Designing a minibinder against a BRCT domain-containing protein from Nitrosomonas sp.

Target sequence: MGYEGNDKAVLRSIENRKKTKHIQTLLGICSGIIADNEINEHEMRFLSAWLSEDKHKSVINNWPGNVIADRVRNILKDGIITAEEKTHLLETLKQITGNYFAETGSVQNEILGIDFSYTEVIFSGMHFCFTGEFIYGPRKKCNWIIEDLGGIPLDRITKKLDYLVVGNNTSPEWTHESYGNKIEQALEYRNKYTLPDIISEQQWIQAIKHLTMQNQS

Starting binder sequence: SPEFRPDMTPEELFEYMREQVDDLEERGRFNAFVAGQLIYRVFRRHKGLDEAVFREIVEFIEERLQ

Structure prediction before any mutation:
Amino acid sequence: MGYEGNDKAVLRSIENRKKTKHIQTLLGICSGIIADNEINEHEMRFLSAWLSEDKHKSVINNWPGNVIADRVRNILKDGIITAEEKTHLLETLKQITGNYFAETGSVQNEILGIDFSYTEVIFSGMHFCFTGEFIYGPRKKCNWIIEDLGGIPLDRITKKLDYLVVGNNTSPEWTHESYGNKIEQALEYRNKYTLPDIISEQQWIQAIKHLTMQNQS
Amino acid sequence: SPEFRPDMTPEELFEYMREQVDDLEERGRFNAFVAGQLIYRVFRRHKGLDEAVFREIVEFIEERLQ
């Protein structure tokens, strides 16, 4: 059965999922490298070779693959590898594979194909927009907790936006859903203006829990 | 967990990797992140792996992803 009118959207969704899978595979490789808390030249050359494969070029065009690729290339470029360069790369890999992104990103990236940001979530004074379906609750509840924490909910993507939060119940075919427009706009803005950060519902909820635990006494 | 040996023959290594992926799929835990961990494990722990065999293993693991 042919759906010629939807072929482009389906193909875009498939390519986004492939991109997300390759980024997650990279994060898995990095997770292995940092497990013994060191990185050597052999491992850096492995990363460089893997990133140089044609099938992985979408990884090097997007965060965090672009950062990793650039740093590995620069370290290997002159044949002199300093301890400072190794330490800096190791810390970068640790941050990229940390709790918020690696754990939540692998589940949601597998389902959604979205490049979620690795970032600290700050509430007071920050503008939040929500898209997709949330386990946390209806939009009104999401807006209420943001306002309670000193944030400012927005109902659309603007240049003031600091965070787009994507609900965990969002369909794998998000490009066909109404909330896909917000995700695509946020990706364009982030690429153009550095903001908003695009975060998962789980990253958002974990940040709320950390803040409310600090206030319990 | 199944024991990895650094001196596995290519055939033994493919069987090891197939068993790892099959077990993870059965448990619903095989995904792109875990695939990357498996790829690195082979790279790090296998002694003197032939480049062509390594590429075949990477291709096998990545093709098992949907």

All structures and outcomes here are computed predictions, not measurements from an assay.

Trial 1. The binder's second helix takes leucine in place of Ala32, tyrosine in place of both Phe33 and Gly36, and leucine in place of Ile39. On the target, Ala32 meets Lys21, Gln24 and Thr25; Phe33 covers Leu27, Gly28 and Ser31; Gly36 grazes Thr25, Gly28 and Ile29; and Ile39 touches Phe46. Predicted affinity decreases. The binder shifts, Tyr36 takes over much of Phe33's patch, and Tyr33 only brushes the target's Gln24. Added bulk probably displaces the closely fitting helix.

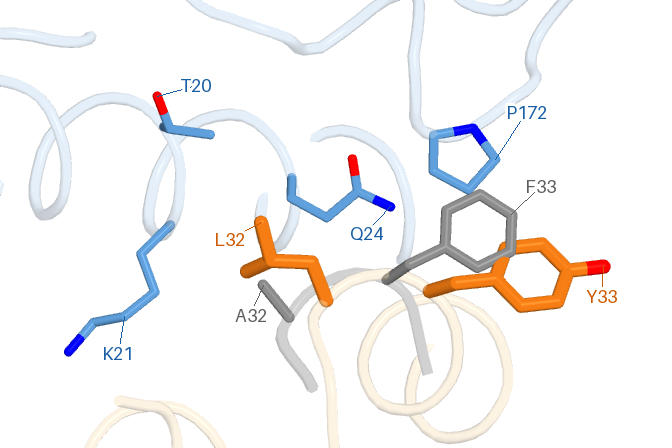
Tyrosine at 33 and leucine at 32 near the target's Lys21 and Gln24, with old side chains gray, new ones orange and target residues blue. Only one of the repeated predictions is pictured each time, with dashes for its possible hydrogen bonds; only those that persist from model to model count as bonds in the text.

Trial 2. Glutamine goes in place of the binder's Ala32, which nestles against the target's Lys21 and Gln24 and hydrogen-bonds through its backbone to Thr25. The predicted effect is negative. No reliable pose emerges, but a longer side chain may not fit so close to the target helix.

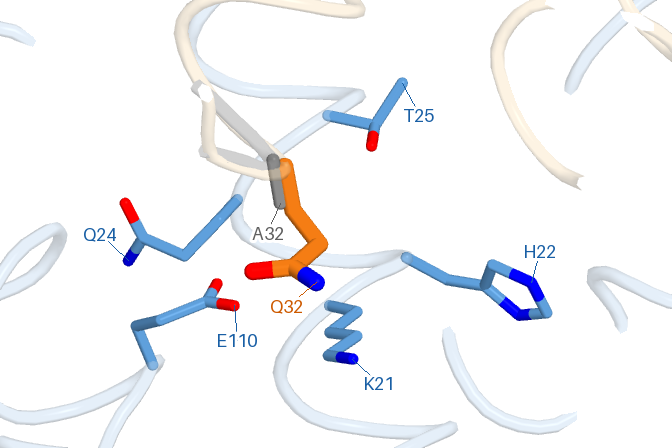
Glutamine in place of Ala32, overlaid on the earlier pose near the target's Lys21, Gln24 and Thr25.

Trial 3. The binder receives methionine in place of Gln37, glutamate in place of Tyr40, lysine in place of Glu59 and phenylalanine in place of Leu65. Gln37 hydrogen-bonds to the target's Ser31, Tyr40 contacts its Gly32, Ile33 and Glu43, Glu59 pairs with its Lys55, and Leu65 skims its Lys21 and Thr25. This variant is less likely to bind, by the model. Its placement is uncertain, but Glu40 and Lys59 could each face a like charge.

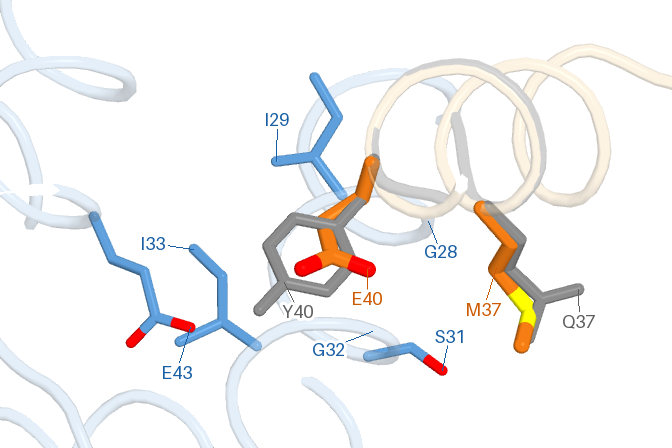
Glutamate at 40 and methionine at 37, overlaid on the earlier pose near the target's Ser31, Gly32 and Glu43.

Trial 4. The sole mutation is leucine in place of the binder's Phe33, whose ring lies over the target's Leu27, Gly28 and Ser31. Predicted affinity decreases sharply, and no dependable pose is found. Glycine leaves a flat patch on a helix, which a ring probably covers better than a branched side chain.

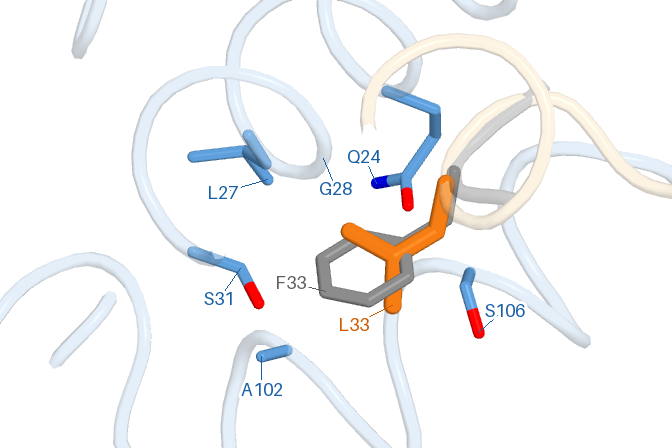
Leucine in place of Phe33, overlaid on the earlier pose by the target's Leu27, Gly28 and Ser31.

Trial 5. Leucine in place of the binder's Phe33 now comes with tyrosine in place of Arg44 and arginine in place of both Glu62 and Leu65. Arg44 forms salt bridges with the target's Asp36 and Glu43, while Glu62 bonds to its Trp50, His56 and Lys55. The combination is predicted to be very damaging and yields no trustworthy pose. Leu33 alone already costs heavily, so the charge changes cannot be judged separately.

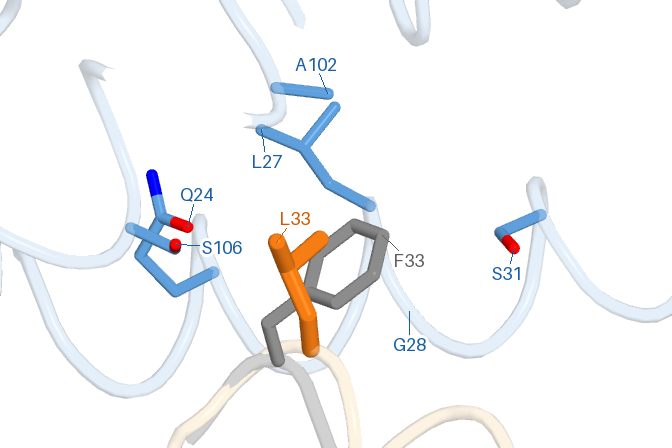
Leucine at 33, overlaid on the earlier pose beside the target's Leu27, Gly28 and Ser31.

Trial 6. The binder has glutamine in place of Gly36, asparagine in place of Gln37, isoleucine in place of Tyr40 and aspartate in place of Glu62. The original residues lie along the target's Thr25 to Ile33 stretch, except Glu62, by its Trp50, Lys55 and His56. The predicted effect is strongly negative. With no clear pose, crowding at 36 and lost hydrogen bonds elsewhere remain only plausible explanations.

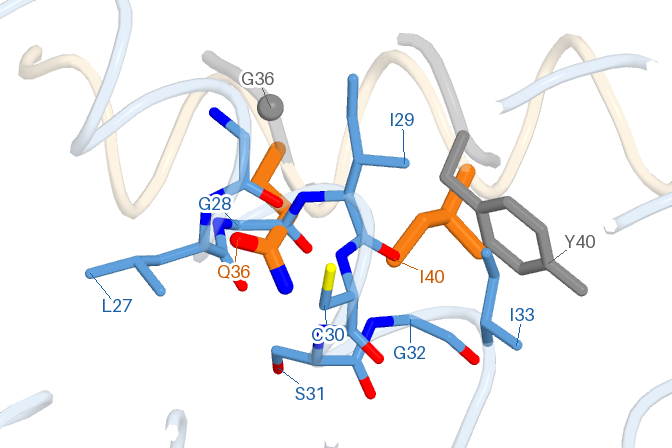
Isoleucine at 40 and glutamine at 36, overlaid on the earlier pose along the target's Leu26 to Ile33.

Trial 7. The third helix takes valine in place of the binder's Ile61, which has no lasting target contact. Predicted affinity increases, making this the best design so far. Val61 also stays clear of the target, the pose shifts, and the binder's Glu59 loses its salt bridge to the target's Lys55. The contacts do not explain the gain.

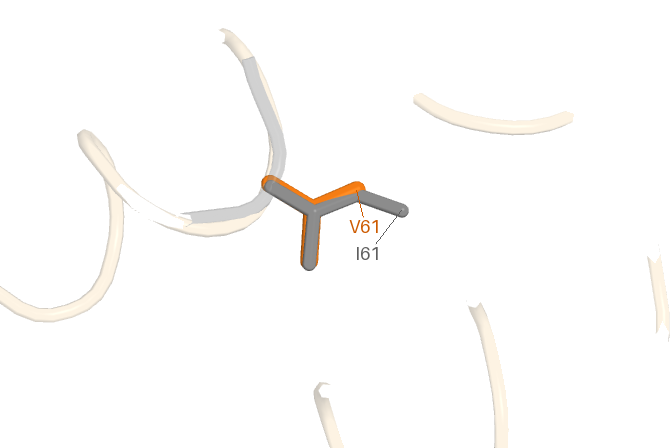
Valine in place of Ile61, with the old binder overlaid on the new pose and no target residue near enough to draw.

Trial 8. Building on Val61, glutamine goes in place of the binder's Phe43, which rests against the target's His42, Glu43 and Phe46. The variant is much less likely to bind, by the model. Gln43 still touches the target's Phe46 and hydrogen-bonds to its His42, but that bond apparently cannot replace the ring's packing here.

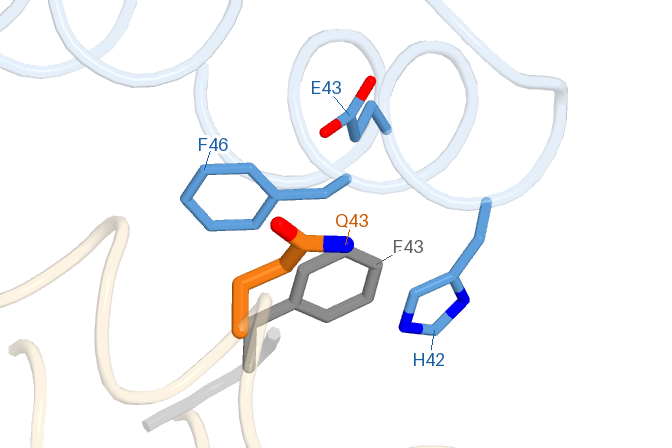
Glutamine in place of Phe43 beside the target's His42, Glu43 and Phe46.

Trial 9. The binder receives alanine in place of Lys47, a loop residue without steady target contact, and methionine in place of Phe54, which touches the target's Phe46. The pair is predicted to be advantageous and joins Val61 in the best design so far. Met54 keeps the same partner and Ala47 gains none. Flexible methionine may fit the ring better, though neither mutation is isolated.

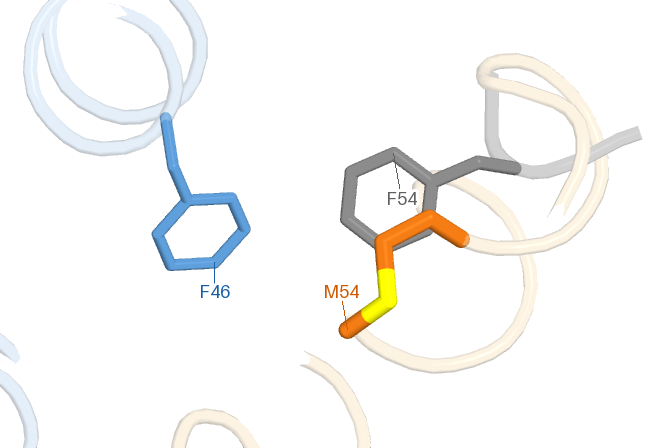
Methionine in place of Phe54 next to the target's Phe46.

Trial 10. The binder carries methionine in place of Tyr40, alanine in place of Glu59, aspartate in place of Glu62 and tyrosine in place of Leu65. Tyr40 and Glu62 supply hydrogen bonds, whereas Glu59 and Leu65 make only glancing contact. Predicted affinity decreases greatly. In a shifted pose, Met40 packs against the target's Gly32 and Ile33 but cannot bond to its Glu43. Asp62 keeps the target's Lys55 but loses Trp50 and His56, suggesting that reach matters as well as charge.

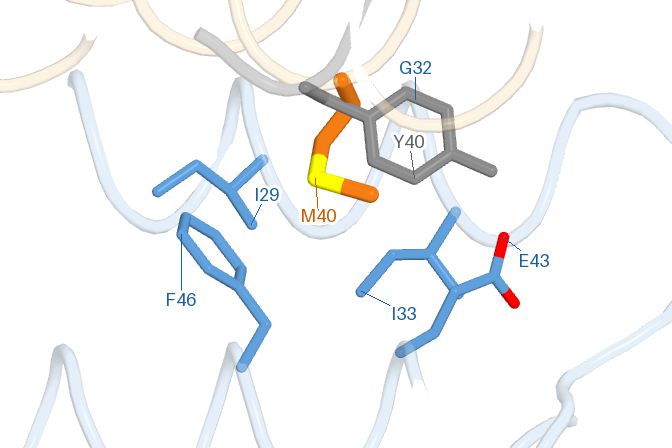
Methionine in place of Tyr40 among the target's Ile29, Gly32, Ile33, Glu43 and Phe46.

Trial 11. The binder's mutations are histidine in place of Asn31, asparagine in place of Gln37, proline in place of Met54 and glutamate in place of Arg55. The old residues meet the target's Val107 (faintly), Gly28, Phe46 and Glu53, respectively. The predicted effect is severely negative, with no convincing pose. Proline may disrupt the third helix, and Glu55 may repel the target's Glu53.

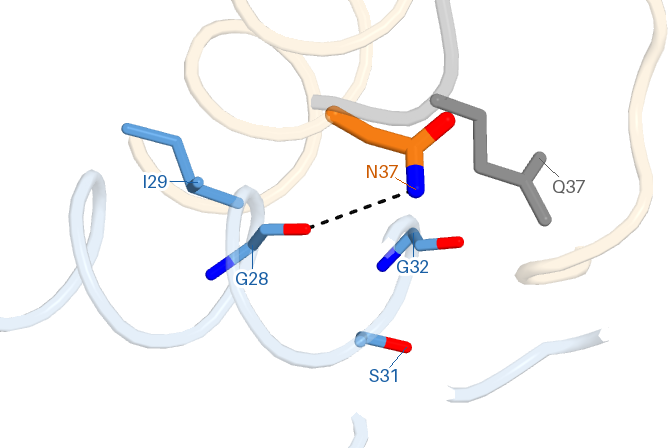
Asparagine in place of Gln37 near the target's Gly28, Ser31 and Gly32.

Trial 12. Arginine in place of the binder's Glu26, off the interface, accompanies glutamine in place of Phe43, the ring against the target's His42, Glu43 and Phe46. The pair is predicted to be tolerated, with about equal affinity, and is not kept. The pose shifts, Gln43 retains only the target's Phe46, and Arg26 finds no steady partner. The contacts do not explain the difference from trial 8, which also had a different background.

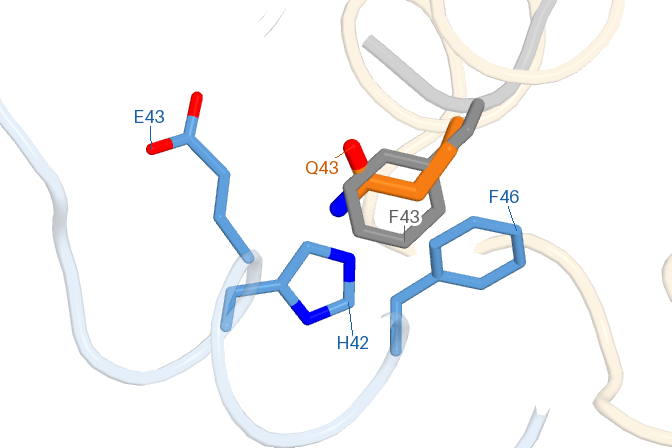
Glutamine at 43 with the target's His42, Glu43 and Phe46.

Trial 13. The binder takes histidine in place of Phe33, phenylalanine in place of Tyr40, methionine in place of Phe43 and glutamate in place of Gln66. The rings lie on the target's Gly28, Gly32 and Phe46, respectively, and Gln66's backbone bonds to its Lys21. Binding is far less likely, by the model. His33 loses the target's Ser31, Phe40 its Glu43 and Met43 its His42. New contacts with the target's Tyr118 and Lys192 apparently fail to compensate.

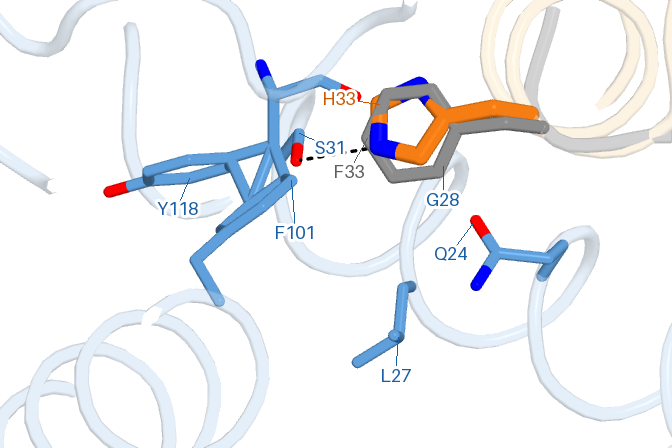
Histidine at 33 near the target's Leu27, Gly28 and Tyr118, with the old binder overlaid on the new pose.

Trial 14. Histidine in place of the binder's Phe33, over the target's Leu27, Gly28 and Ser31, is now tested alone. It is predicted to be highly damaging, and the pose is unresolved. Taken with leucine's result, this suggests that the patch needs a ring both large and nonpolar.

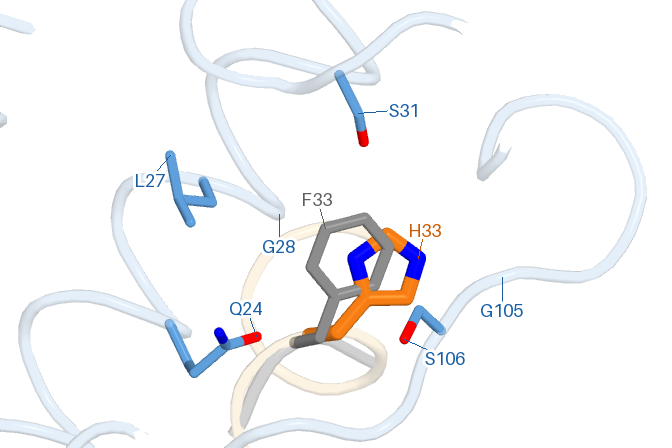
Histidine in place of Phe33, overlaid on the earlier pose by the target's Leu27, Gly28 and Ser31.

Trial 15. The binder receives glutamate in place of Asp23, leucine in place of Val53, lysine in place of Arg55 and asparagine in place of Gln66. The first two lack steady target contacts, Arg55 pairs with the target's Glu53, and Gln66 bonds to its Lys21. The predicted effect is positive, and all four are carried forward. The pose shifts, the binder's Lys55 touches the target's Glu53 without a salt bridge, and Asn66 only grazes its Lys21. Contacts offer no explanation, although glutamate and leucine generally favor helices more than the residues they replace.

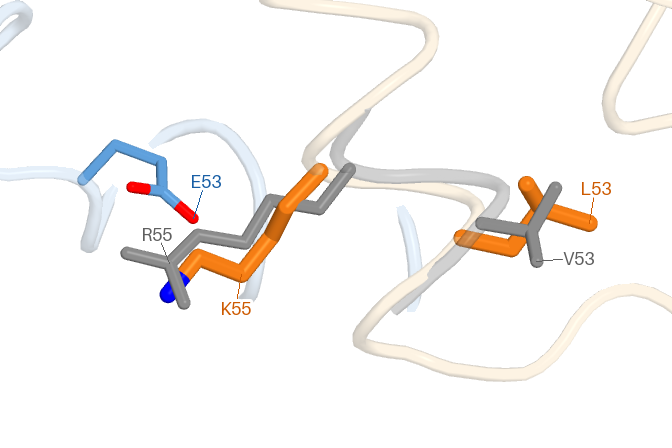
Lysine at 55 and leucine at 53, with the target's Glu53.

Trial 16. On this background, glutamine again goes in place of the binder's Phe43, which lies against the target's His42, Glu43 and Phe46. Predicted affinity decreases. Gln43 hydrogen-bonds to the target's His42 and touches its Phe46, but loses Glu43. The ring seems the better fit, though the penalty varies with context.

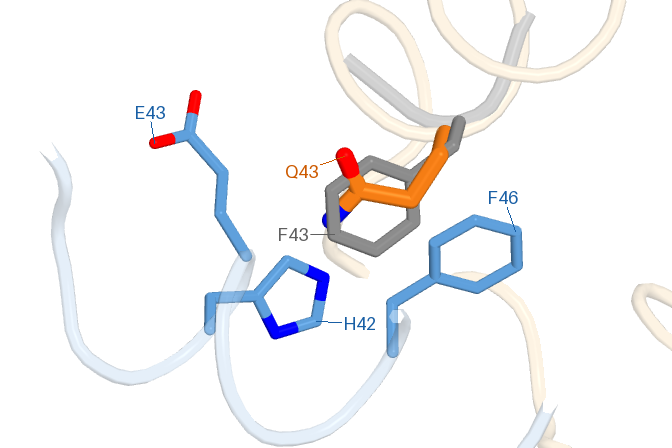
Glutamine in place of Phe43 by the target's His42, Glu43 and Phe46.

The best design overall comes from trial 15 and carries Glu23, Ala47, Leu53, Met54, Lys55, Val61 and Asn66. Its predicted affinity is far above that of the starting binder, and its interface is modelled with confidence.

Final binder sequence: SPEFRPDMTPEELFEYMREQVDELEERGRFNAFVAGQLIYRVFRRHAGLDEALMKEIVEFVEERLN

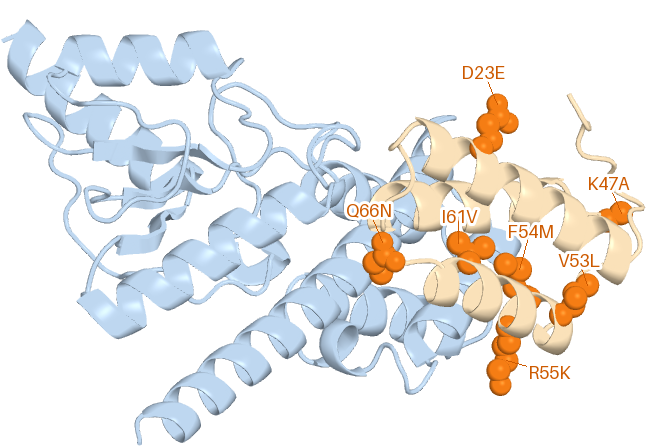
The final complex, with the target pale blue, the binder pale orange and the side chains that differ from the start as orange spheres.

The predictions favor a closely fitting second helix with aromatic side chains. The clearest preference is for binder Phe33 over the target's Leu27, Gly28 and Ser31, followed by Phe43 against its His42, Glu43 and Phe46. Binder position 32 favors small alanine. Evidence from combined mutations also supports keeping Gly36, Gln37 for the target's Ser31, and Tyr40 to cover its Gly32 and bond to its Glu43.

On the third helix, the favored binder has hydrophobic Met54 and Val58 against the target's Phe46 and Trp50, and a long, acidic Glu62 reaching its Trp50, Lys55 and His56. Binder Glu59 again pairs with the target's Lys55, while binder Lys55 lies beside its Glu53.

The predictions argue against leucine or histidine at 33, glutamine at 32 and usually at 43, and, less directly, bulk at 36, proline within a helix and like charges facing each other. The predicted gains come from mostly conservative mutations at the edge of the interface or away from it, with the central side chains left intact.